Biochemist: Let's start with the surface. The target is a CBM-cenC domain-containing protein from a Deltaproteobacteria bacterium, and the binder, a 66-residue minibinder, covers a face of its β-sheet rich in phenylalanine and arginine, plus some neighbouring loops.
Target sequence: MMRWRRLATLGLCLAGTVACSRAPRSGPVEPVHTFGRADSPIAASGVAADEGGWRIRRADSGTVPLFEVTPPGGLEQVVLTYRARMKAENLAGKAYLEMWVRVPGRGEFFSRGLAQPLTGTSGWASYEIPFFLNEKGIRADLVKLSVAFEGGGSARVLIDCTSRPYSATRM
Starting binder sequence: MEEIQKEAFKLARKLVEEEDEDEVEIFAYKSKEDGEKILISKEELEEKGINLDNLELVGDFGPRKR

Computed backbone of the complex, before any changes:
Amino acid sequence: MMRWRRLATLGLCLAGTVACSRAPRSGPVEPVHTFGRADSPIAASGVAADEGGWRIRRADSGTVPLFEVTPPGGLEQVVLTYRARMKAENLAGKAYLEMWVRVPGRGEFFSRGLAQPLTGTSGWASYEIPFFLNEKGIRADLVKLSVAFEGGGSARVLIDCTSRPYSATRM
Amino acid sequence: MEEIQKEAFKLARKLVEEEDEDEVEIFAYKSKEDGEKILISKEELEEKGINLDNLELVGDFGPRKR
């Protein structure tokens, strides 16, 4: 039996009537964790401390796990933002942010920053991916932060992850 | 992006339920011509050989284990 899937086309547009639904409830931004010299990246090799952040070296493709955070009381009704300042050094392909979020009873879910890749050799630039945890009854108990490489090379990274209270208000 | 993520995980959940797969990856594209958003699983993209020339990748989401 052939597996089948549908292309899903989100509706278009939106022009004026949707503006009210774009004003979600929010509050102050809080760090999920403050990353610094006391933190040790999970990856066993290829990651070294580099003045306030880390340098990652890869011979070939792979995902480099950096940190796992278990926020006290879990996370619900927030938007998470995984951010990095990154500088590329001789990337053969691309690198990008990858975040996994564990929701007990539902599974583990990823968001990847493949739309905003780091390539080649570059100066410092800013990269981020959001993850919305604003469905009713959804609570995350683990956030995993990593950098994915397609092909080898090196990158310097300064990472951050924040949460902000976030629930959509509908009019 | 919130709406894109919501629809991507909705599609992923439906596909997990209908298929005997332990992982699903959903790519989100935006048409360069009219801005229309298109969600497609990695498996379907590979099966259909969809032309990506006029599509901009805007998200990459999925449940589960590798």
What holds the two together at the outset?

Structural biologist: The binder's strand 3 runs beside the target strand holding E108, F110 and R112, and pairs with it through backbone H-bonds. Binder strand 1 adds E25, which forms a salt bridge with target R112. Binder helix 1 lies over F109, F131 and F132, with E2 reaching N134 and Y166. Helix 2 and strand 2 touch the target's N-terminal tail. Every structure and every outcome we discuss is computed, not measured, so whether any of these designs really binds is unknown.

Biochemist: Take E2I+E43D first. E2 is at the start of helix 1, E43 in helix 2.

Structural biologist: This variant is predicted to bind far worse than the parent, which stays as it was. E2 packs on target F132 and Y166 and H-bonds to N134 and Y166; I2 keeps the packing but loses the H-bonds. E43 has a salt bridge with target R3, and the shorter D43 has no lasting contact. The likely cost is lost polar pairing, though the two replacements can't be separated.

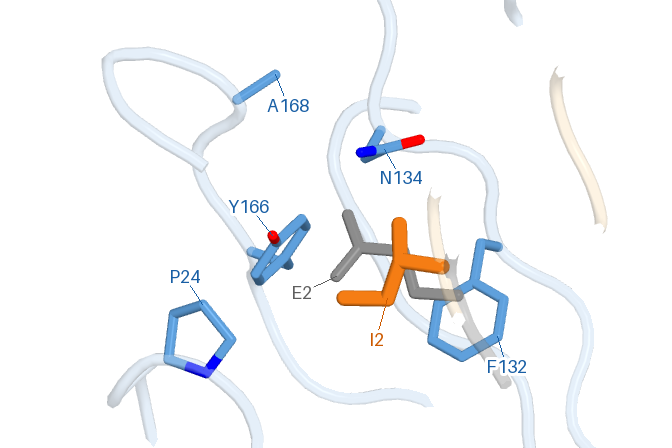
Close-up of E2I, with the old side chain in gray, the new one in orange and target residues P24, F132, N134, Y166 and A168 in blue. Only one of the repeated predictions is pictured each time, with dashes for its possible hydrogen bonds; the text follows the consensus of the predictions, so the two can differ.

Biochemist: Next, K6R+D60V. K6 is in helix 1 and D60 in strand 3.

Structural biologist: Binding is predicted to improve, so both replacements carry forward into a new parent. Residue 6 has no stable contact before or after. At 60, the backbone H-bond with target R112 survives, and V60 packs on L114 as well as R112. A nonpolar side chain probably suits L114 better than a charged one, but the pair was tried together.

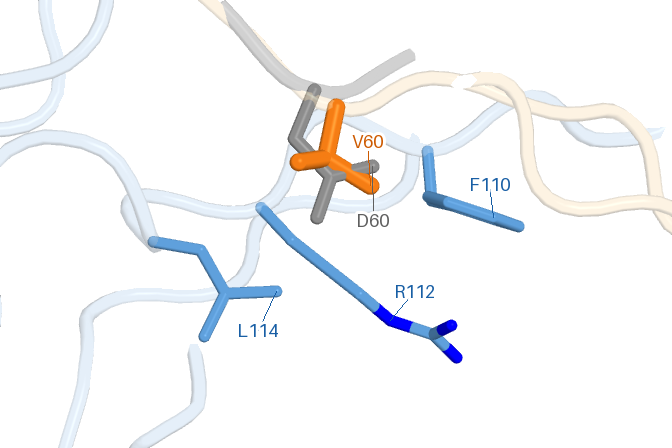
Close-up of D60V with target residues F110, R112 and L114.

Biochemist: Now G62M, alone. G62 is in strand 3, where its backbone H-bonds with target F110.

Structural biologist: The modelled interaction gets far weaker, and the parent is kept. The binder no longer settles into a reliable position, so M62's contacts can't be read. My inference is that there is little room for a side chain where the strand lies so close to the target.

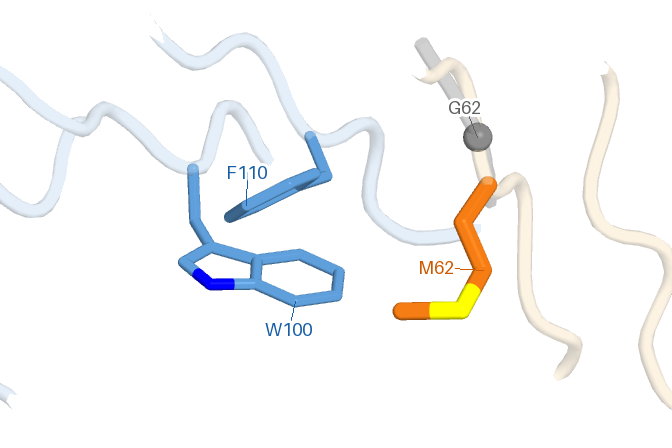
Close-up of G62M with target residues W100 and F110.

Biochemist: What about K14I+E25K+E44A+P63D? That touches helix 1, strand 1, helix 2 and strand 3.

Structural biologist: It is predicted to be severely damaging, so none of it is kept. Positions 14 and 44 have no stable contact either way. E25 packs on target F110 and pairs with R112; K25 still packs there but sets a positive charge near R112's own. D63 stays against F109, as P63 did. Charge repulsion at R112 is a plausible factor, not a proven one, among four replacements.

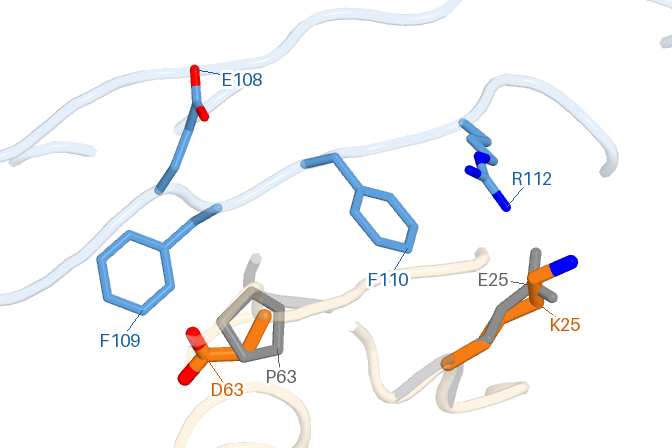
Close-up of E25K and P63D, the old binder laid onto the new pose, with target residues E108, F109, F110 and R112.

Biochemist: And E47Q, in helix 2?

Structural biologist: Predicted binding is essentially unchanged, and the parent stays. Neither E47 nor Q47 keeps a contact with the target, which probably explains why losing the charge matters so little.

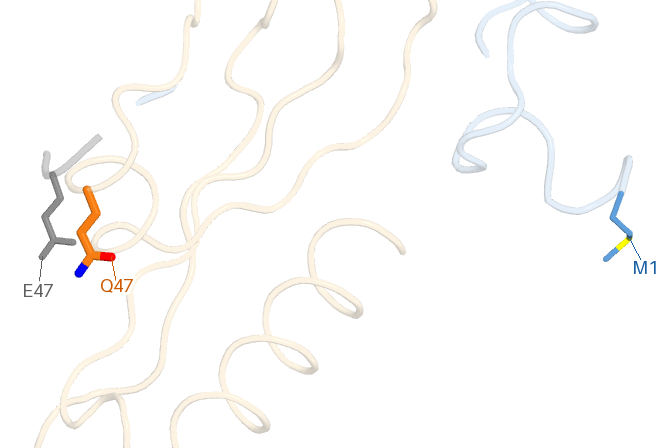
Close-up of E47Q with target residue M1.

Biochemist: Then E7P+L57F. E7 is inside helix 1; L57 is in strand 3, against target L114 and A115.

Structural biologist: This pair is predicted to impair binding badly, and it is dropped. F57 keeps A115 but loses L114. P7 gains E135, yet at the start of the helix M1 and E2 lose F132, and E2 loses its H-bond to N134. Proline tends to disrupt helices, which may be why that end moves, but L57F could share the blame.

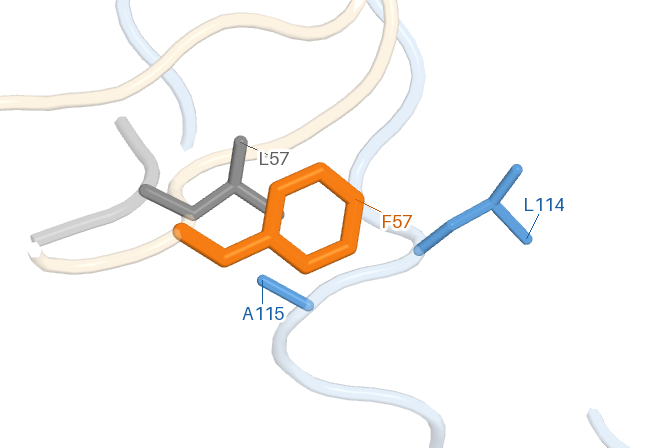
Close-up of L57F, the old binder laid onto the new pose, with target residues L114 and A115.

Biochemist: F61L is a single replacement in strand 3, next to target S111.

Structural biologist: It is predicted to be tolerated, with no real gain or loss, so the parent keeps F61. Both side chains pack on S111. Presumably either nonpolar group is enough beside such a small residue.

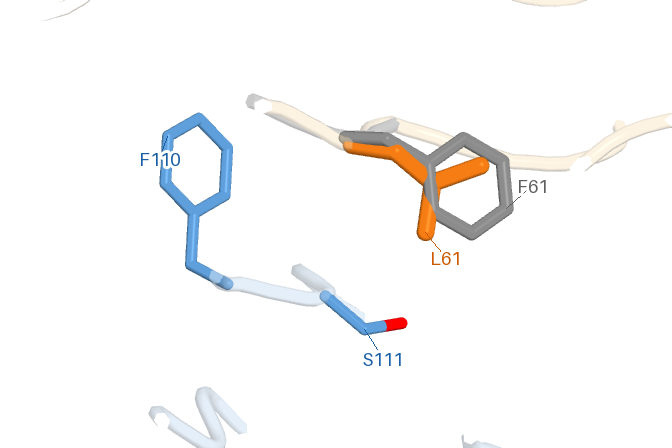
Close-up of F61L with target residues F110 and S111.

Biochemist: Consider L15E+L57I+V60I+P63A: one site in helix 1 and three in strand 3.

Structural biologist: The modelled interaction comes out about as strong as the parent's, which is retained. Residue 15 has no stable contact in either. I57 holds L114 but lets go of A115, I60 repeats V60's contacts with R112 and L114, and A63 still packs on F109. The strand 3 replacements are all nonpolar and of modest size, which may be why they pass, although opposing effects could be cancelling out.

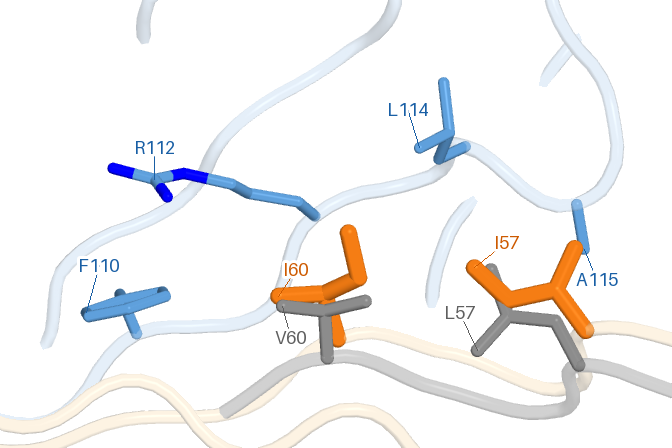
Close-up of V60I and L57I with target residues F110, R112, L114 and A115.

Biochemist: E23Q+E25F changes two strand 1 residues. In the parent, both glutamates pack on target F110 and form salt bridges with R112.

Structural biologist: It is predicted to bind far worse, and the parent stands. The model finds no dependable placement, so the new contacts are unknown. Replacing both acids leaves R112 without either of these charged partners, a likely reason for the loss, though the pair doesn't show which one matters more.

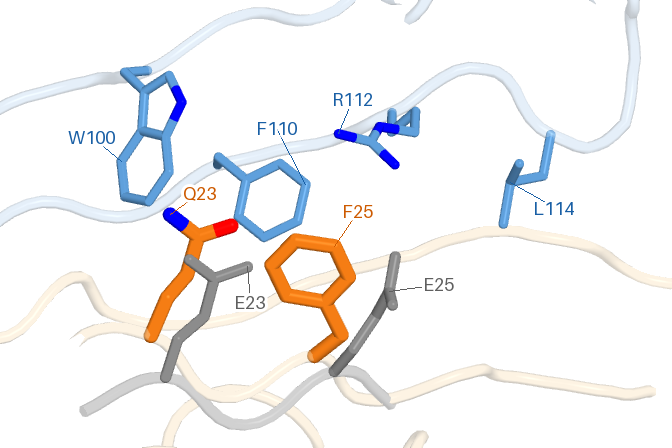
Close-up of E25F and E23Q with target residues W100, F110, R112 and L114.

Biochemist: How about E19R+L39Q+L57Y+V60F? Positions 19 and 39 have no stable contact in the parent, while 57 and 60 sit by L114.

Structural biologist: That variant is predicted to be strongly damaging, and nothing is carried forward. Again there is no trustworthy pose to read. Two bulky aromatic rings may crowd the area around L114, but with four replacements that stays a suspicion.

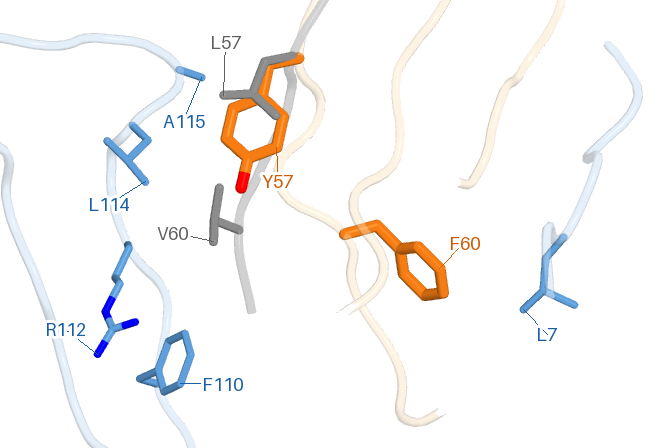
Close-up of V60F and L57Y, the variant laid onto the earlier design's pose, with target residues L7, F110, R112, L114 and A115.

Biochemist: E3Q+Q5M+E36L+V58M, then. Of these, Q5 in helix 1 has the clearest role: its side chain H-bonds to the backbone of target F132.

Structural biologist: The variant is predicted to bind worse, a plain drop, so the parent remains. M5 packs on F131 and F132 but can't replace the H-bond. Positions 3 and 36 make no stable contact, and 58 only grazes A115 either way. V60 also loses its packing on R112, while R13 gains contacts with R106 and F109. The missing H-bond is a reasonable suspect, not an isolated cause.

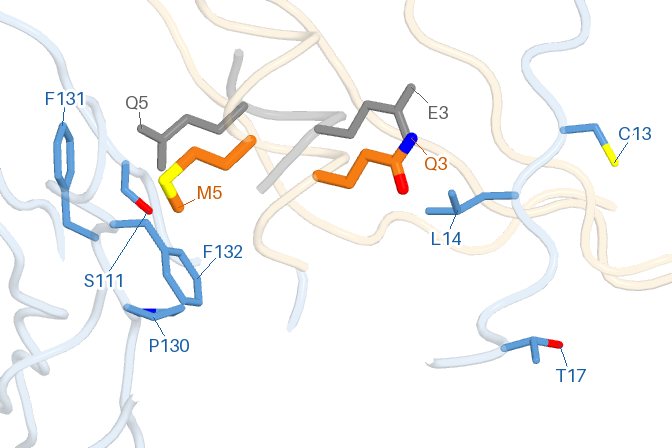
Close-up of Q5M and E3Q with target residues C13, L14, T17, S111, P130, F131 and F132.

Biochemist: K37R+L57W pairs a strand 2 site that has no stable contact with the strand 3 leucine.

Structural biologist: Binding is predicted to be far worse, and the parent is unchanged. The pose is too uncertain to show W57's contacts. Tryptophan is much larger than leucine, so poor fit beside L114 and A115 is a fair guess, with K37R not ruled out.

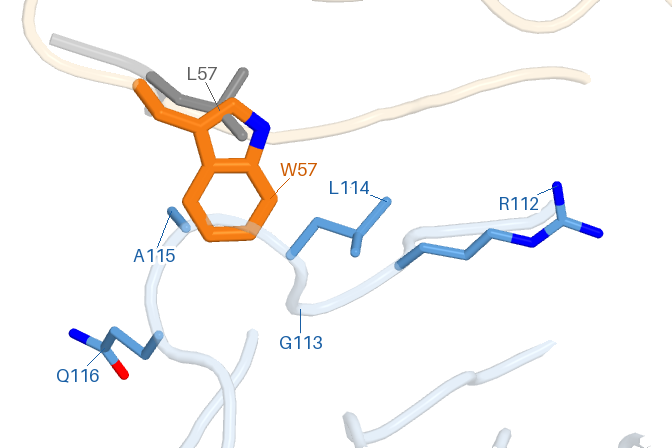
Close-up of L57W, the variant laid onto the earlier design's pose, with target residues R112, G113, L114, A115 and Q116.

Biochemist: G62W returns to the strand 3 glycine beside F110, by itself.

Structural biologist: It is predicted to be highly damaging, and G62 stays. No reliable pose emerges. As with methionine, the simplest inference is that a large side chain doesn't fit here.

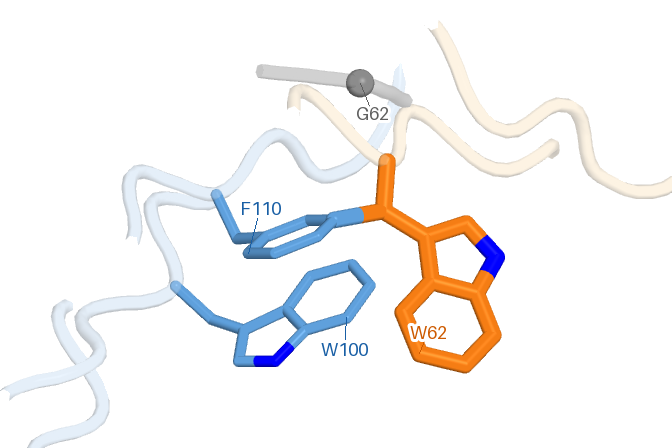
Close-up of G62W with target residues W100 and F110.

Biochemist: P63V is also alone. P63 follows that glycine and packs on target F109.

Structural biologist: The modelled interaction gets far stronger, so P63V joins K6R and D60V in the new parent. V63 still packs on F109, while in helix 1 F9 gains F110 and R13 gains F109. Valine is at home in a β-strand and proline is not, which may help the strand sit well; the direct contact itself doesn't explain the gain.

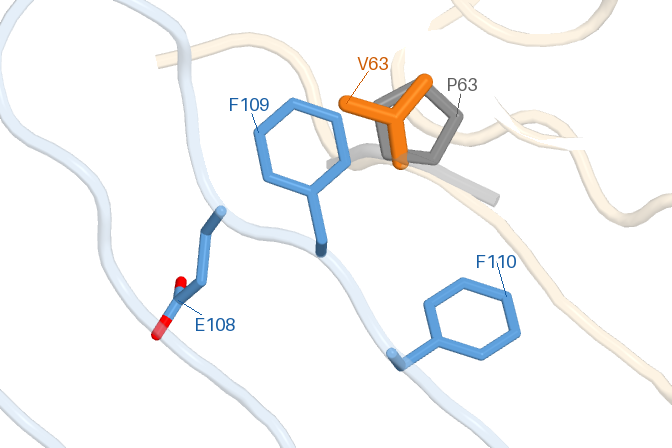
Close-up of P63V with target residues E108, F109 and F110.

Biochemist: From that parent, Y29I+E44Q+G62P+R66Y. Y29 has no stable contact, E44 grazes target W4, and R66, near the C-terminus, grazes E108.

Structural biologist: It is predicted to bind far worse, and the parent holds. The placement is again unreliable. Proline at 62 can't offer a backbone NH for H-bonding, so it may upset the pairing with F110, but three other replacements came with it.

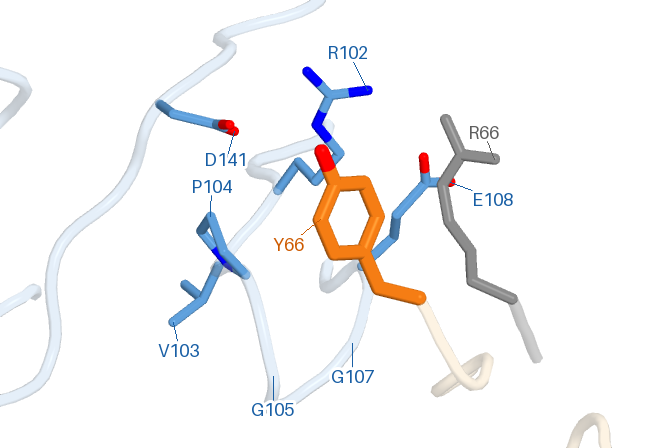
Close-up of R66Y with target residues R102, V103, P104, G105, G107, E108 and D141.

Biochemist: E18K+E44D changes one site in each helix.

Structural biologist: No meaningful change in binding is predicted, and the parent is kept. Position 18 has no stable contact, and D44 merely gives up E44's slight touch on W4. With so little at stake in either place, a flat result seems natural.

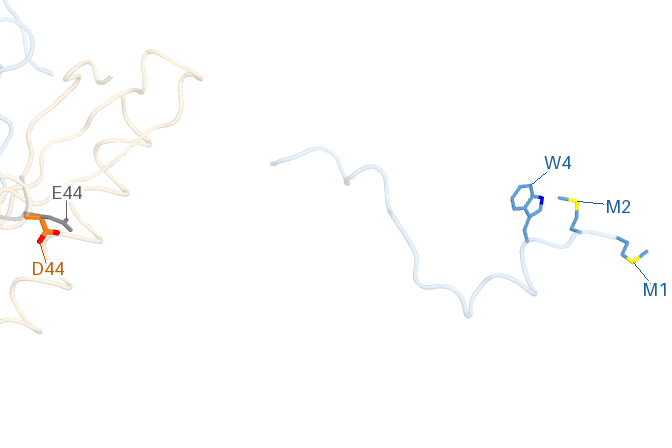
Close-up of E44D with target residues M1, M2 and W4.

Biochemist: R6K puts the original lysine back in helix 1.

Structural biologist: It is predicted to be neutral, so the parent still carries R6. Either residue only brushes target E135, and E2 loses its packing on N134. Both side chains are positively charged, which probably makes them interchangeable.

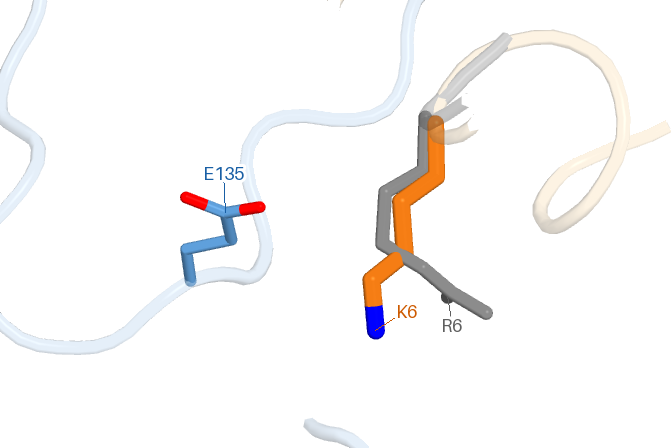
Close-up of R6K with target residue E135.

Biochemist: And R6K+R13M+E23I+R66Q? R13 packs on F109 near the like charge of R106; E23 packs on W100 and F110 and pairs with R112.

Structural biologist: This variant is predicted to improve binding, and all four replacements are adopted. M13 keeps F109 without the positive charge near R106, which may help. I23 keeps F110 but gives up W100 and the salt bridge, while E25 still pairs with R112. Q66 packs on G107. R6K alone was neutral, but the other three can't be ranked.

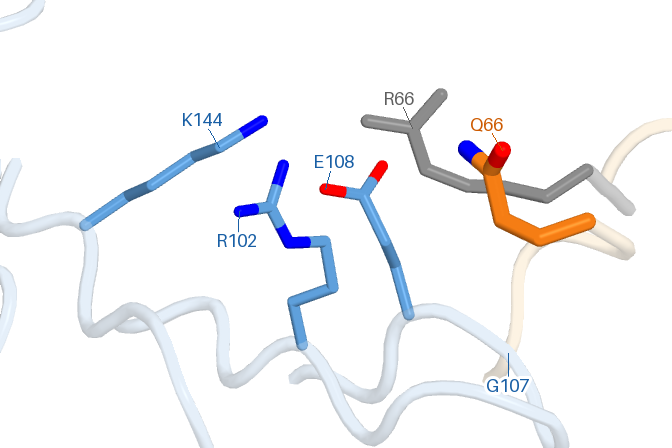
Close-up of R66Q with target residues R102, G107, E108 and K144.

Biochemist: So which design ends up on top?

Structural biologist: This last parent, which is predicted to bind far better than the starting design. It differs by R13M, E23I, D60V, P63V and R66Q, with position 6 back to lysine.
Final binder sequence: MEEIQKEAFKLAMKLVEEEDEDIVEIFAYKSKEDGEKILISKEELEEKGINLDNLELVGVFGVRKQ

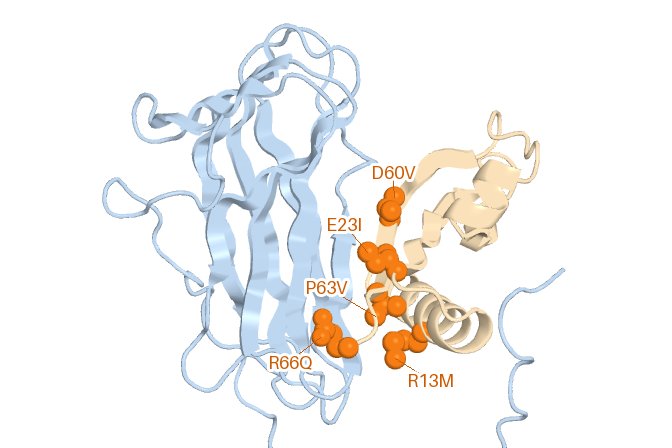
The whole final complex, with the target in pale blue, the binder in pale orange and the side chains that differ from the start as orange spheres.

Biochemist: What does this target want from a binder?

Structural biologist: Above all, the predictions favor a strand 3 that lies close along the target's E108 to R112 strand. They favor glycine at 62: methionine and tryptophan each fail there alone, and proline fails in a combination. At 63, valine is the clearest single gain; alanine passes in a mixed variant, and aspartate appears in a failed one. Near L114, modest aliphatic side chains look best, valine or isoleucine at 60 and leucine or isoleucine at 57. Aromatic residues there appear only in failures, always with other replacements.

Biochemist: And the charged and polar positions?

Structural biologist: Keep an acid at 25 for R112, since both variants that replace it do far worse, though never alone. Position 23 can be isoleucine while E25 remains. In helix 1, E2 and Q5 are worth keeping for their H-bonds around N134, Y166 and F132, and proline at 7 is best avoided; those lessons also come from combinations. Methionine at 13 suits F109 and avoids adding positive charge near R106, again with shared credit. Sites with little or no contact, such as 6, 18, 44 and 47, offer freedom but little predicted gain.